The target was the toxin CcdB from Campylobacterota.

Target sequence: MAQFDVYPNPNESSAALFPYLVDITNPLHDDLKLRVVVPLCSDGAAIRHLNPIFTIEGKAVYLSVMDIAGVPASLLSKAPVANLSEKHSEIIDAIDFLLNGF

Starting antibody Fv, numbered sequentially along each chain: VH: EVQLQESGPSLVKPSQTLSLTCSVTGDSITRGFWNWIRKFPGNKLEYMGYIRKSGTTYYNPSLKSRISITRDTSKNQYYLQLNSVTTEDTATYYCAREIGLYGFDYWGQGTTLTVSS VL: DVLMTQTPLSLPVSLGDQASISCRSSQSLLDRYGNNYLEWYLQKPGQSPKLLIYKASNRASGVPDRFSGSGSGTDFTLKISRVEAEDLGVYYCFQAFYYPSTFGAGTKLELK

This is the structural model for those sequences.
């Protein structure tokens, strides 16, 4: 697993709204058995500055930073379907907007 | 009181580079989104782009690789550069502040730039 | 790009009239939390644009209560309950939701 890997959401009850989870955890923290993830949302319109839009497996989804969560690393046991490392600045900027408003 | 002021040349020849400065007083450009907007002859407005706290920029795709927005935080100024101008870039250029999602609450007075041979 | 269509393009009025300006977007501006990312600006002759309304219905600081915004999704309206001379100029709607953010073509409010 690598930073910005995109996994299928293993939680069937939320997967229709949040088909994917993005692992944003820096590799420095790989030993902690926890990952910080942000869901990718398939429904509704994205909020400017807060919810950048990406294409994953041909689907338009947005980064739902308000739903950021810590999960056990074992939850992310499937192969990732994409990696968003090229979107690093957009992801960090969205978290920065959430926390600081700019 | 927050104030923004555009400055730069009023006339540029086609194919040259337009360069404008926005000077900000009463606020730090490290807070918020710092935008450029232009108004064409005929009163049409176009959103051009911004620079934000992190130094990350956003550019309207219609301007493609011609636009650059930069800043100098020590001077509390941010800048517009538009390369390869044509007469279609003749406009009044505004700088504007945006805080969060509450609109452009402070604007400069605007500076009119004419592109002609 | 999201197309913003304003009607009318010119609105002749007498002072004291009620004025109503329409803005229609080619895509919905409504998020899943019920916010509409539509702004209204006024540009008076010789001045810079001024923010009147944000998120479709919220008056910006210092804007008189004779201005009201309404609408949702794709259809939005700015109303001026009693036009004053200082209200004359060009009104623009602006969508702040999709990149690139886009303006309407403007509505000129002028004396008939």
């Amino acid at each position: 697993m690598a930073q910005f890997d995109v996994y299928p959401n293993p939680n069937e009850s939320s997967a229709a709204l949040f088909p994917y989870l993005v692992d944003i955890t820096n590799p420095l923290h790989d030993d902690l058995k926890l990952r910080v993830v942000v869901p990718l949302c398939s429904d509704g319109a994205a909020i400017r500055h807060l919810n950048p839009i990406f294409t994953i497996e041909g689907k338009a989804v947005y980064l739902s930073v308000m739903d950021i969560a810590g999960v056990p690393a074992s939850l992310l046991s499937k192969a990732p379907v994409a990696n968003l490392s090229e979107k690093h600045s957009e992801i960090i900027d969205a978290i920065d907007f959430l926390l600081n408003g700019f | 009181e927050v104030q923004l002021q555009e400055s730069g040349p009023s006339l540029v020849k086609p194919s040259q580079t337009l360069s404008l400065t926005c000077s900000v007083t009463g606020d730090s450009i490290t807070r918020g989104f710092w935008n450029w907007i232009r108004k064409f002859p005929g009163n049409k407005l176009e959103y051009m782009g911004y620079i934000r706290k992190s130094g990350t920029t956003y550019y309207n795709p219609s301007l493609k690789s011609r636009i650059s927005i930069t800043r100098d935080t020590s001077k509390n100024q941010y800048y517009l550069q538009l390369n390869s101008v044509t007469t279609e870039d003749t406009a009044t250029y505004y700088c504007a502040r945006e805080i969060g999602l509450y609109g452009f609450d402070y604007w400069g007075q605007g500076t009119t730039l004419t592109v002609s041979s | 790009d999201v197309l913003m269509t304003q009607t009318p393009l010119s609105l002749p009025v007498s002072l004291g009239d009620q004025a109503s300006i329409s803005c229609r977007s080619s895509q919905s501006l409504l998020d899943r939390y019920g916010n509409n990312y539509l702004e209204w600006y006024l540009q008076k002759p010789g001045q810079s644009p001024k923010l009147l309304i944000y998120k479709a219905s919220n008056r910006a600081s210092g804007v008189p209560d004779r201005f009201s915004g309404s609408g949702s999704g794709t259809d939005f309206t700015l109303k001026i309950s009693r036009v004053e001379a200082e209200d004359l100029g060009v009104y623009y709607c602006f969508q702040a939701f999709y990149y690139p953010s886009t303006f309407g073509a403007g509505t000129k409010l002028e004396l008939k």

All structures and binding outcomes here were computed rather than measured.

## Trial 1

In the computational screen, heavy-chain R52P + G100M + light-chain Y33R was predicted to weaken binding greatly. Heavy-chain R52 in CDR-H2 had hydrogen-bonded to the backbone of target D93, heavy-chain G100 had grazed the target, and light-chain Y33 had rested on target I47. Proline cannot donate that bond, and methionine needs more room than glycine, but without a reliable pose the cause remained open.

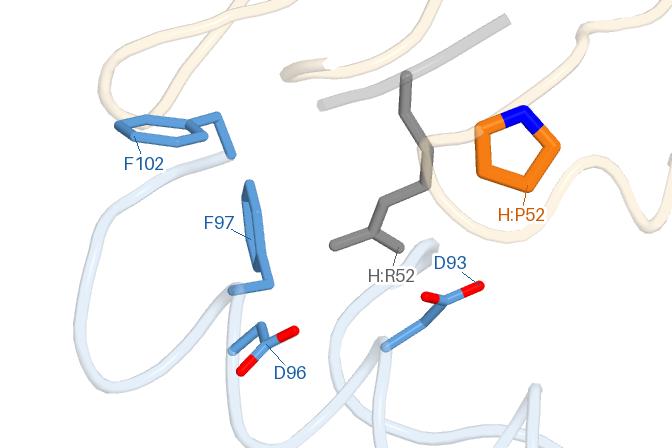
Heavy-chain R52P beside target D93, D96, F97 and F102, with the old side chain gray, the new one orange and target residues blue. Here and below, any dashes link polar atoms that lie close in one sampled model; the text follows the consensus of the predictions, so the two can differ.

## Trial 2

Given heavy-chain I99R, the antibody was expected to bind about as well as before. Neither side chain at this CDR-H3 position made a lasting target contact, which probably explained the tolerance for added charge. The starting sequence remained the working design.

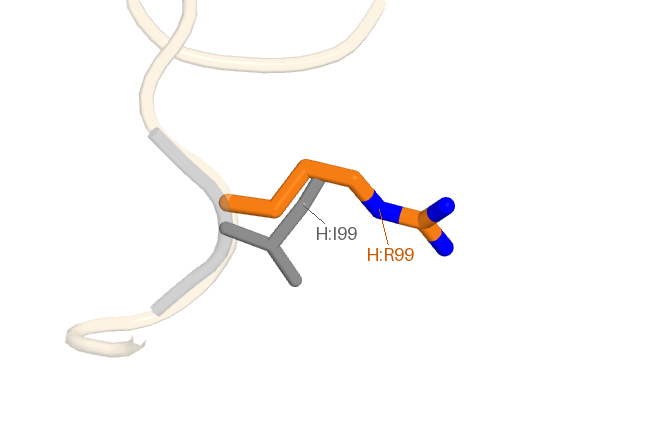
Heavy-chain I99R, with no target residue near enough to draw.

## Trial 3

The heavy-chain F33W + Y50R + light-chain F94R variant was modelled as a worse binder than the working design. Heavy-chain F33 had lain against target H49, F97 and F102, with heavy-chain Y50 also on H49. Light-chain F94 had skimmed target R48. Crowding or repulsion near R48 could have contributed, but the variant had no dependable pose and was dropped.

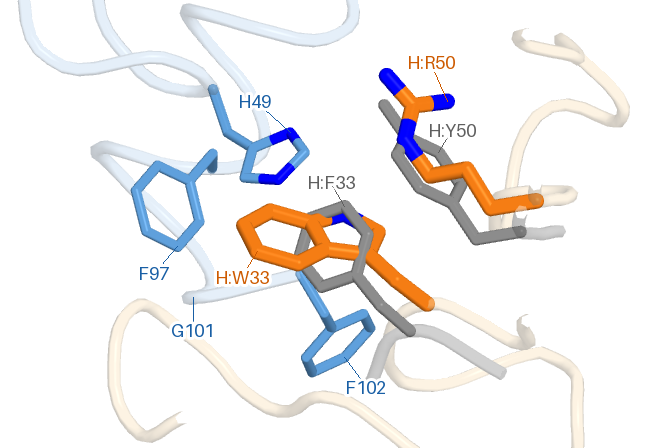
Heavy-chain F33W + Y50R near target H49, F97, G101 and F102.

## Trial 4

Heavy-chain E98Y + light-chain R32Y + F97D was predicted to destabilize the complex severely. Heavy-chain E98 had paired with target R48 and hydrogen-bonded to H49. Light-chain R32 had paired with target D67 and hydrogen-bonded to Y62 and S64, while light-chain F97 had covered target A45, A46 and I47. Two complementary charges disappeared, and an acid replaced a nonpolar contact. No trustworthy pose emerged to separate these effects.

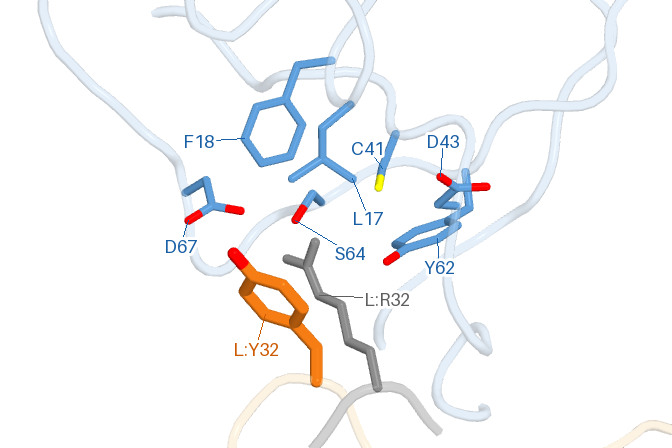
Light-chain R32Y among target residues including Y62, S64 and D67.

## Trial 5

In the screen, light-chain A96H was predicted to leave binding essentially unchanged. Alanine in CDR-L3 had hardly reached target R48, whereas histidine packed against it and formed a hydrogen bond. However, light-chain Y37 lost its contact with target I47, possibly cancelling the gain. The edit was not kept.

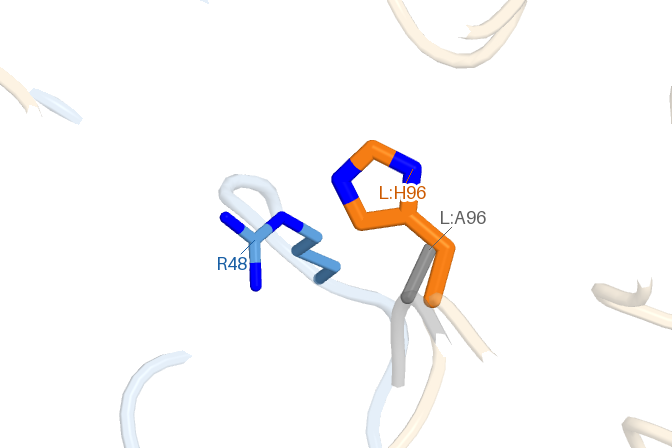
Light-chain A96H beside target R48.

## Trial 6

With light-chain F97L, the antibody was expected to bind better. The CDR-L3 phenylalanine had spanned target A45, A46 and I47, while leucine touched only A45. The contacts alone did not explain the gain, although a smaller hydrophobic side chain may have fitted this target loop more comfortably. The edit entered the working design.

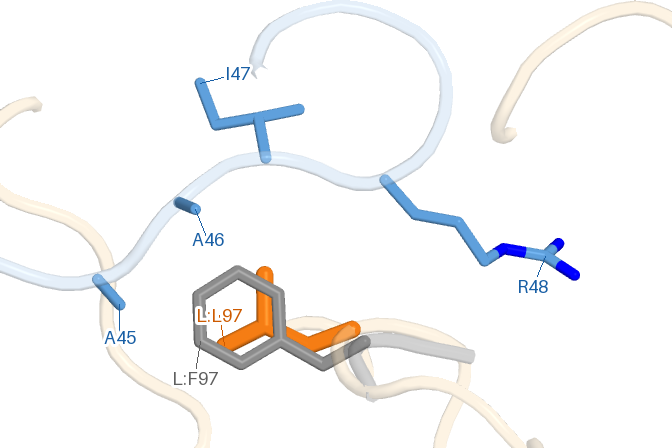
Light-chain F97L beside target A45, A46, I47 and R48.

## Trial 7

The heavy-chain R31Y variant was modelled as roughly equal to the working design. Both side chains at this CDR-H1 position leaned on target F102, suggesting that the contact did not need a charge. Heavy-chain K53 lost its salt bridge to target D96 without an evident net penalty. The working design stayed as it was.

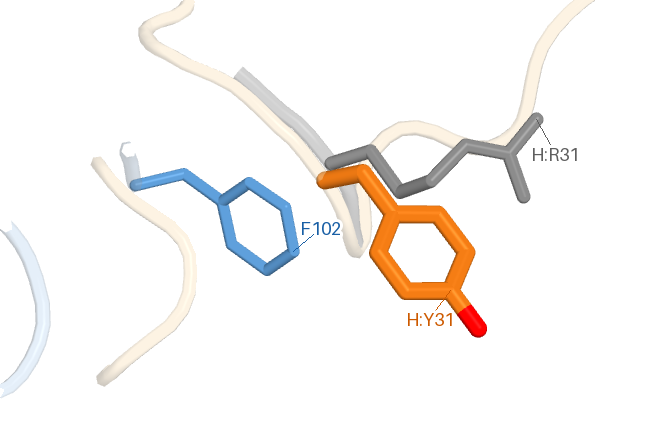
Heavy-chain R31Y beside target F102.

## Trial 8

Heavy-chain R31S + light-chain Y37S + S101G was predicted to destabilize the complex. Heavy-chain S31 still touched target F102, but light-chain S37 no longer held target I47, and light-chain G101 lacked the hydrogen bond to target R48. The bridge from heavy-chain K53 to target D96 also disappeared. New light-chain packing on target Y62, M66 and I47 apparently failed to compensate, and the set was discarded.

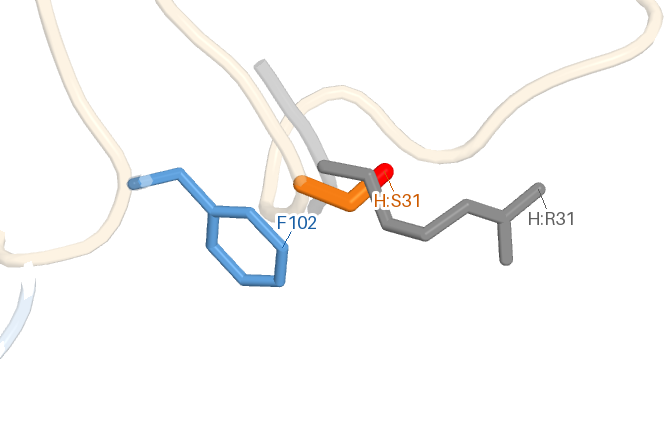
Heavy-chain R31S beside target F102.

## Trial 9

The screen predicted weaker binding for heavy-chain F33Y + light-chain L30R + Y37W. Heavy-chain Y33 retained target H49 and F97 but lost F102. Light-chain R30, like leucine, only brushed target A45, and light-chain W37 stayed on target I47. Elsewhere, heavy-chain R52 and I99 gained contacts, while heavy-chain L101 lost target R48. These mixed changes offered no clear explanation, and none of the edits was kept.

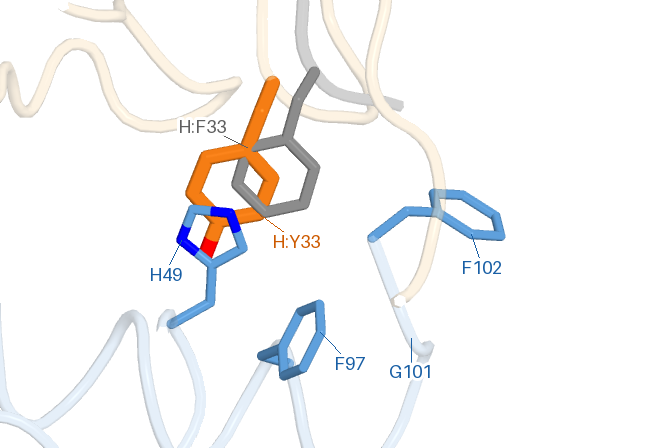
Heavy-chain F33Y near target H49, F97, G101 and F102.

## Trial 10

Given heavy-chain F33G + light-chain Y33R + S101Q, the antibody was expected to bind far worse. The edits removed the heavy-chain ring against target H49, F97 and F102, put a charge where tyrosine had met target I47, and lengthened a hydrogen-bond partner of target R48. No reliable pose remained. Light-chain Y33R had now appeared in two large predicted losses, though never alone.

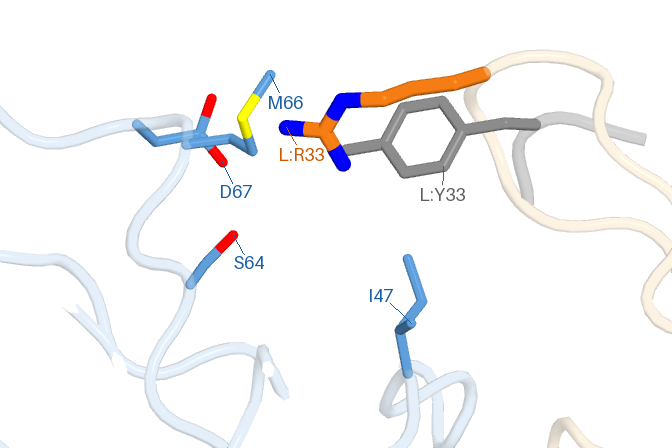
Light-chain Y33R near target I47, S64, M66 and D67.

## Trial 11

The heavy-chain R52N + E98R + light-chain R32L variant was modelled as a far worse binder. Heavy-chain R52 had contacted target D93, heavy-chain E98 had engaged target R48 and H49, and light-chain R32 had held target S64 and D67. Reversing the charge opposite R48 plausibly caused repulsion, and leucine could not pair with D67. With the pose uncertain, both explanations remained inferences.

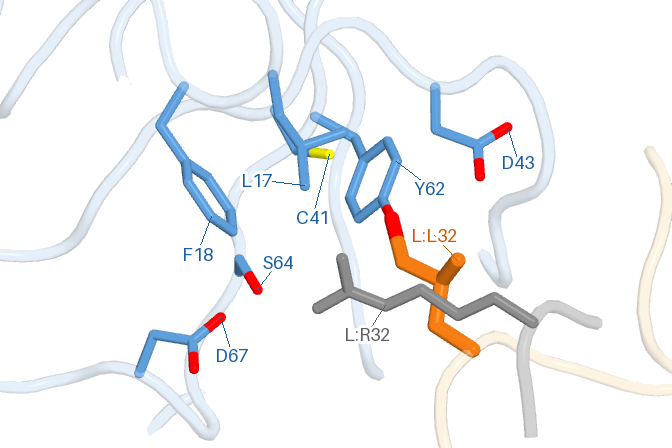
Light-chain R32L among target residues including Y62, S64 and D67.

## Trial 12

Heavy-chain G100S was predicted to leave the complex about as stable as before. Glycine in CDR-H3 had grazed target H49, F97 and G101, whereas serine made a backbone-to-backbone hydrogen bond with G101. Heavy-chain R52 gained a bond to the backbone of target F102, but heavy-chain L101 lost target R48. The exchange seemed to balance out, and glycine stayed.

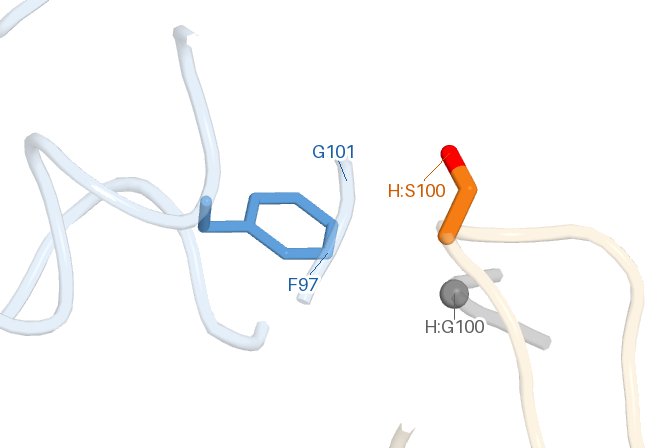
Heavy-chain G100S beside target F97 and G101.

## Trial 13

In the screen, light-chain R32T was predicted to weaken binding. The CDR-L1 arginine had reached target S64 and D67, but the short, neutral threonine made no lasting contact. Losses spread to heavy-chain K53 with target D96, heavy-chain E98 with target H49, and light-chain Y37 with target I47. This isolated edit suggested that the arginine helped seat the wider interface, and R32 was retained.

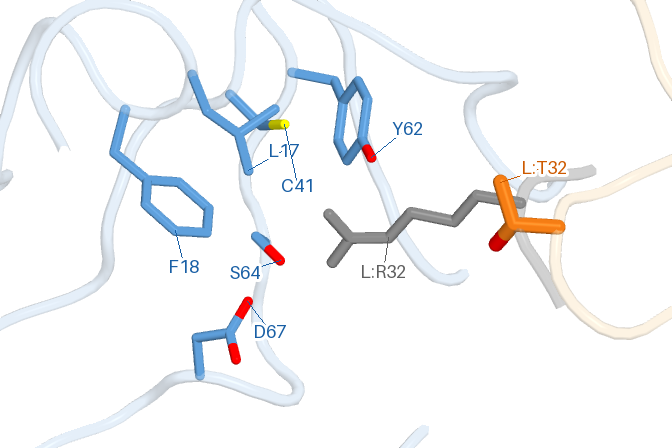
Light-chain R32T among target residues including Y62, S64 and D67.

## Trial 14

With heavy-chain Y50V + L101Y + light-chain Y99I, the antibody was expected to bind much as before. Heavy-chain V50 lost target H49, and light-chain I99 lost target R48 and H49. Heavy-chain Y101 touched only target F97, where leucine had also reached I47 and R48. The contacts did not explain why so many losses were tolerated. The set was not adopted.

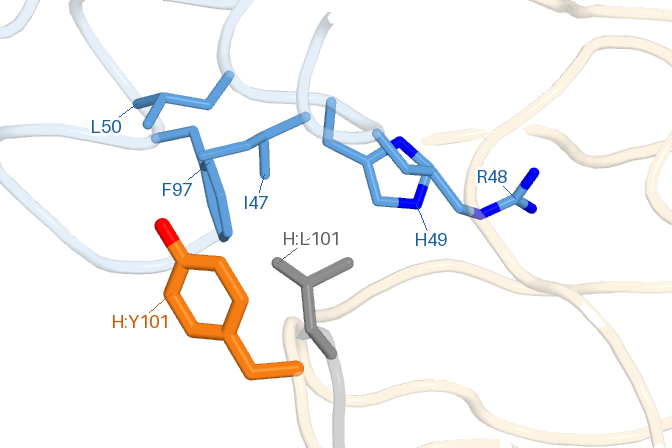
Heavy-chain L101Y near target I47, R48, H49, L50 and F97.

## Trial 15

The light-chain Y98Q variant was modelled as a far better binder than the working design. Tyrosine had skimmed target A45, and glutamine only skimmed target R48, so the benefit was probably indirect. Neighboring light-chain L97 gained packing on target I47 and a backbone-to-backbone hydrogen bond with R48, while light-chain Y99 settled against target H49. Replacing the ring may have let CDR-L3 fit more closely. Although heavy-chain K53 lost its bridge to target D96, the edit was carried forward.

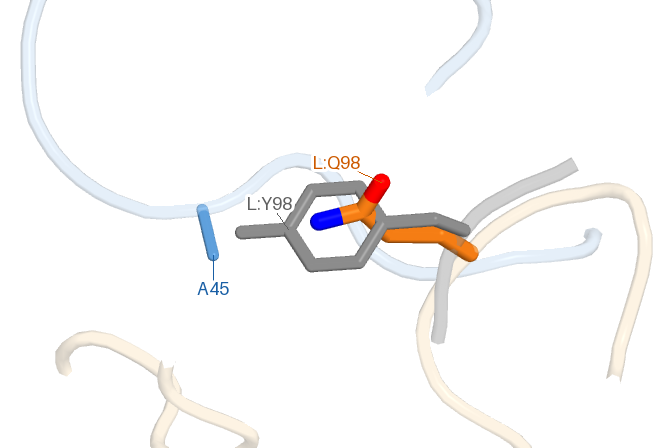
Light-chain Y98Q beside target A45.

## Trial 16

Heavy-chain R52Y + K53R + I99R was predicted to stabilize the complex. Where R52 had engaged target D93, Y52 lay along target D93, D96 and F97, hydrogen-bonding to D96 and the F97 backbone. Heavy-chain R53 traded lysine's contact with target F102 for a salt bridge to D96 and packing on N100. Heavy-chain R99 reached target F102, whereas isoleucine had made no stable contact.

Heavy-chain F33 lost target F102, and heavy-chain L101 lost target R48. Broader coverage of the target helix plausibly outweighed these losses. I99R alone had made little predicted difference on the starting design, but its share here was unknown. All three edits were kept.

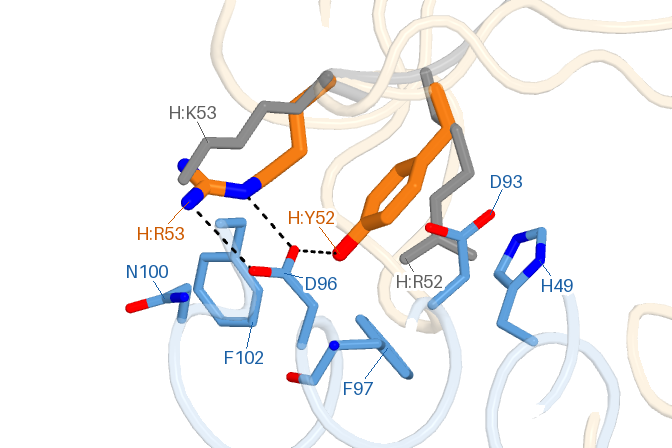
Heavy-chain R52Y + K53R near target H49, D93, D96, F97, N100 and F102.

## The final design and the target's preferences

The best design combined light-chain F97L + Y98Q with heavy-chain R52Y + K53R + I99R. It had a confidently modelled interface and was predicted to bind far better than the start.

Final sequence: VH: EVQLQESGPSLVKPSQTLSLTCSVTGDSITRGFWNWIRKFPGNKLEYMGYIYRSGTTYYNPSLKSRISITRDTSKNQYYLQLNSVTTEDTATYYCARERGLYGFDYWGQGTTLTVSS VL: DVLMTQTPLSLPVSLGDQASISCRSSQSLLDRYGNNYLEWYLQKPGQSPKLLIYKASNRASGVPDRFSGSGSGTDFTLKISRVEAEDLGVYYCFQALQYPSTFGAGTKLELK

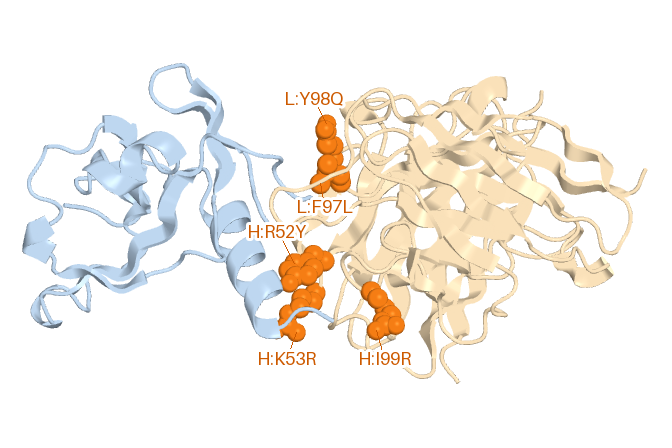
The final complex, with the target pale blue, the binder pale orange and side chains changed from the start as orange spheres.

Along the target's A45–H49 loop, the predictions favored a close fit over bulk in CDR-L3, with leucine at light-chain 97 and glutamine at 98. Light-chain Y33 and Y37 supplied aromatic packing on target I47, while acidic heavy-chain E98 and the small, polar light-chain S101 met target R48. Nearby, target S64 and D67 favored a long, positive hydrogen-bond donor, light-chain R32.

Around the target's D93–N100 helix, the favored combination mixed rings with polar groups. Heavy-chain F33 covered target H49 and F97, heavy-chain Y52 lay along the helix, the hydroxyl-bearing heavy-chain S54 and T56 bonded to target D93, and heavy-chain R53 paired with target D96.

The predictions argued directly against shortening light-chain R32 to threonine. More tentatively, because those edits came in groups, they disfavored removing or reversing the charge of heavy-chain E98, replacing heavy-chain F33, and giving up the tyrosines against target I47. Extra contacts alone did not ensure a predicted gain, especially when others were lost elsewhere.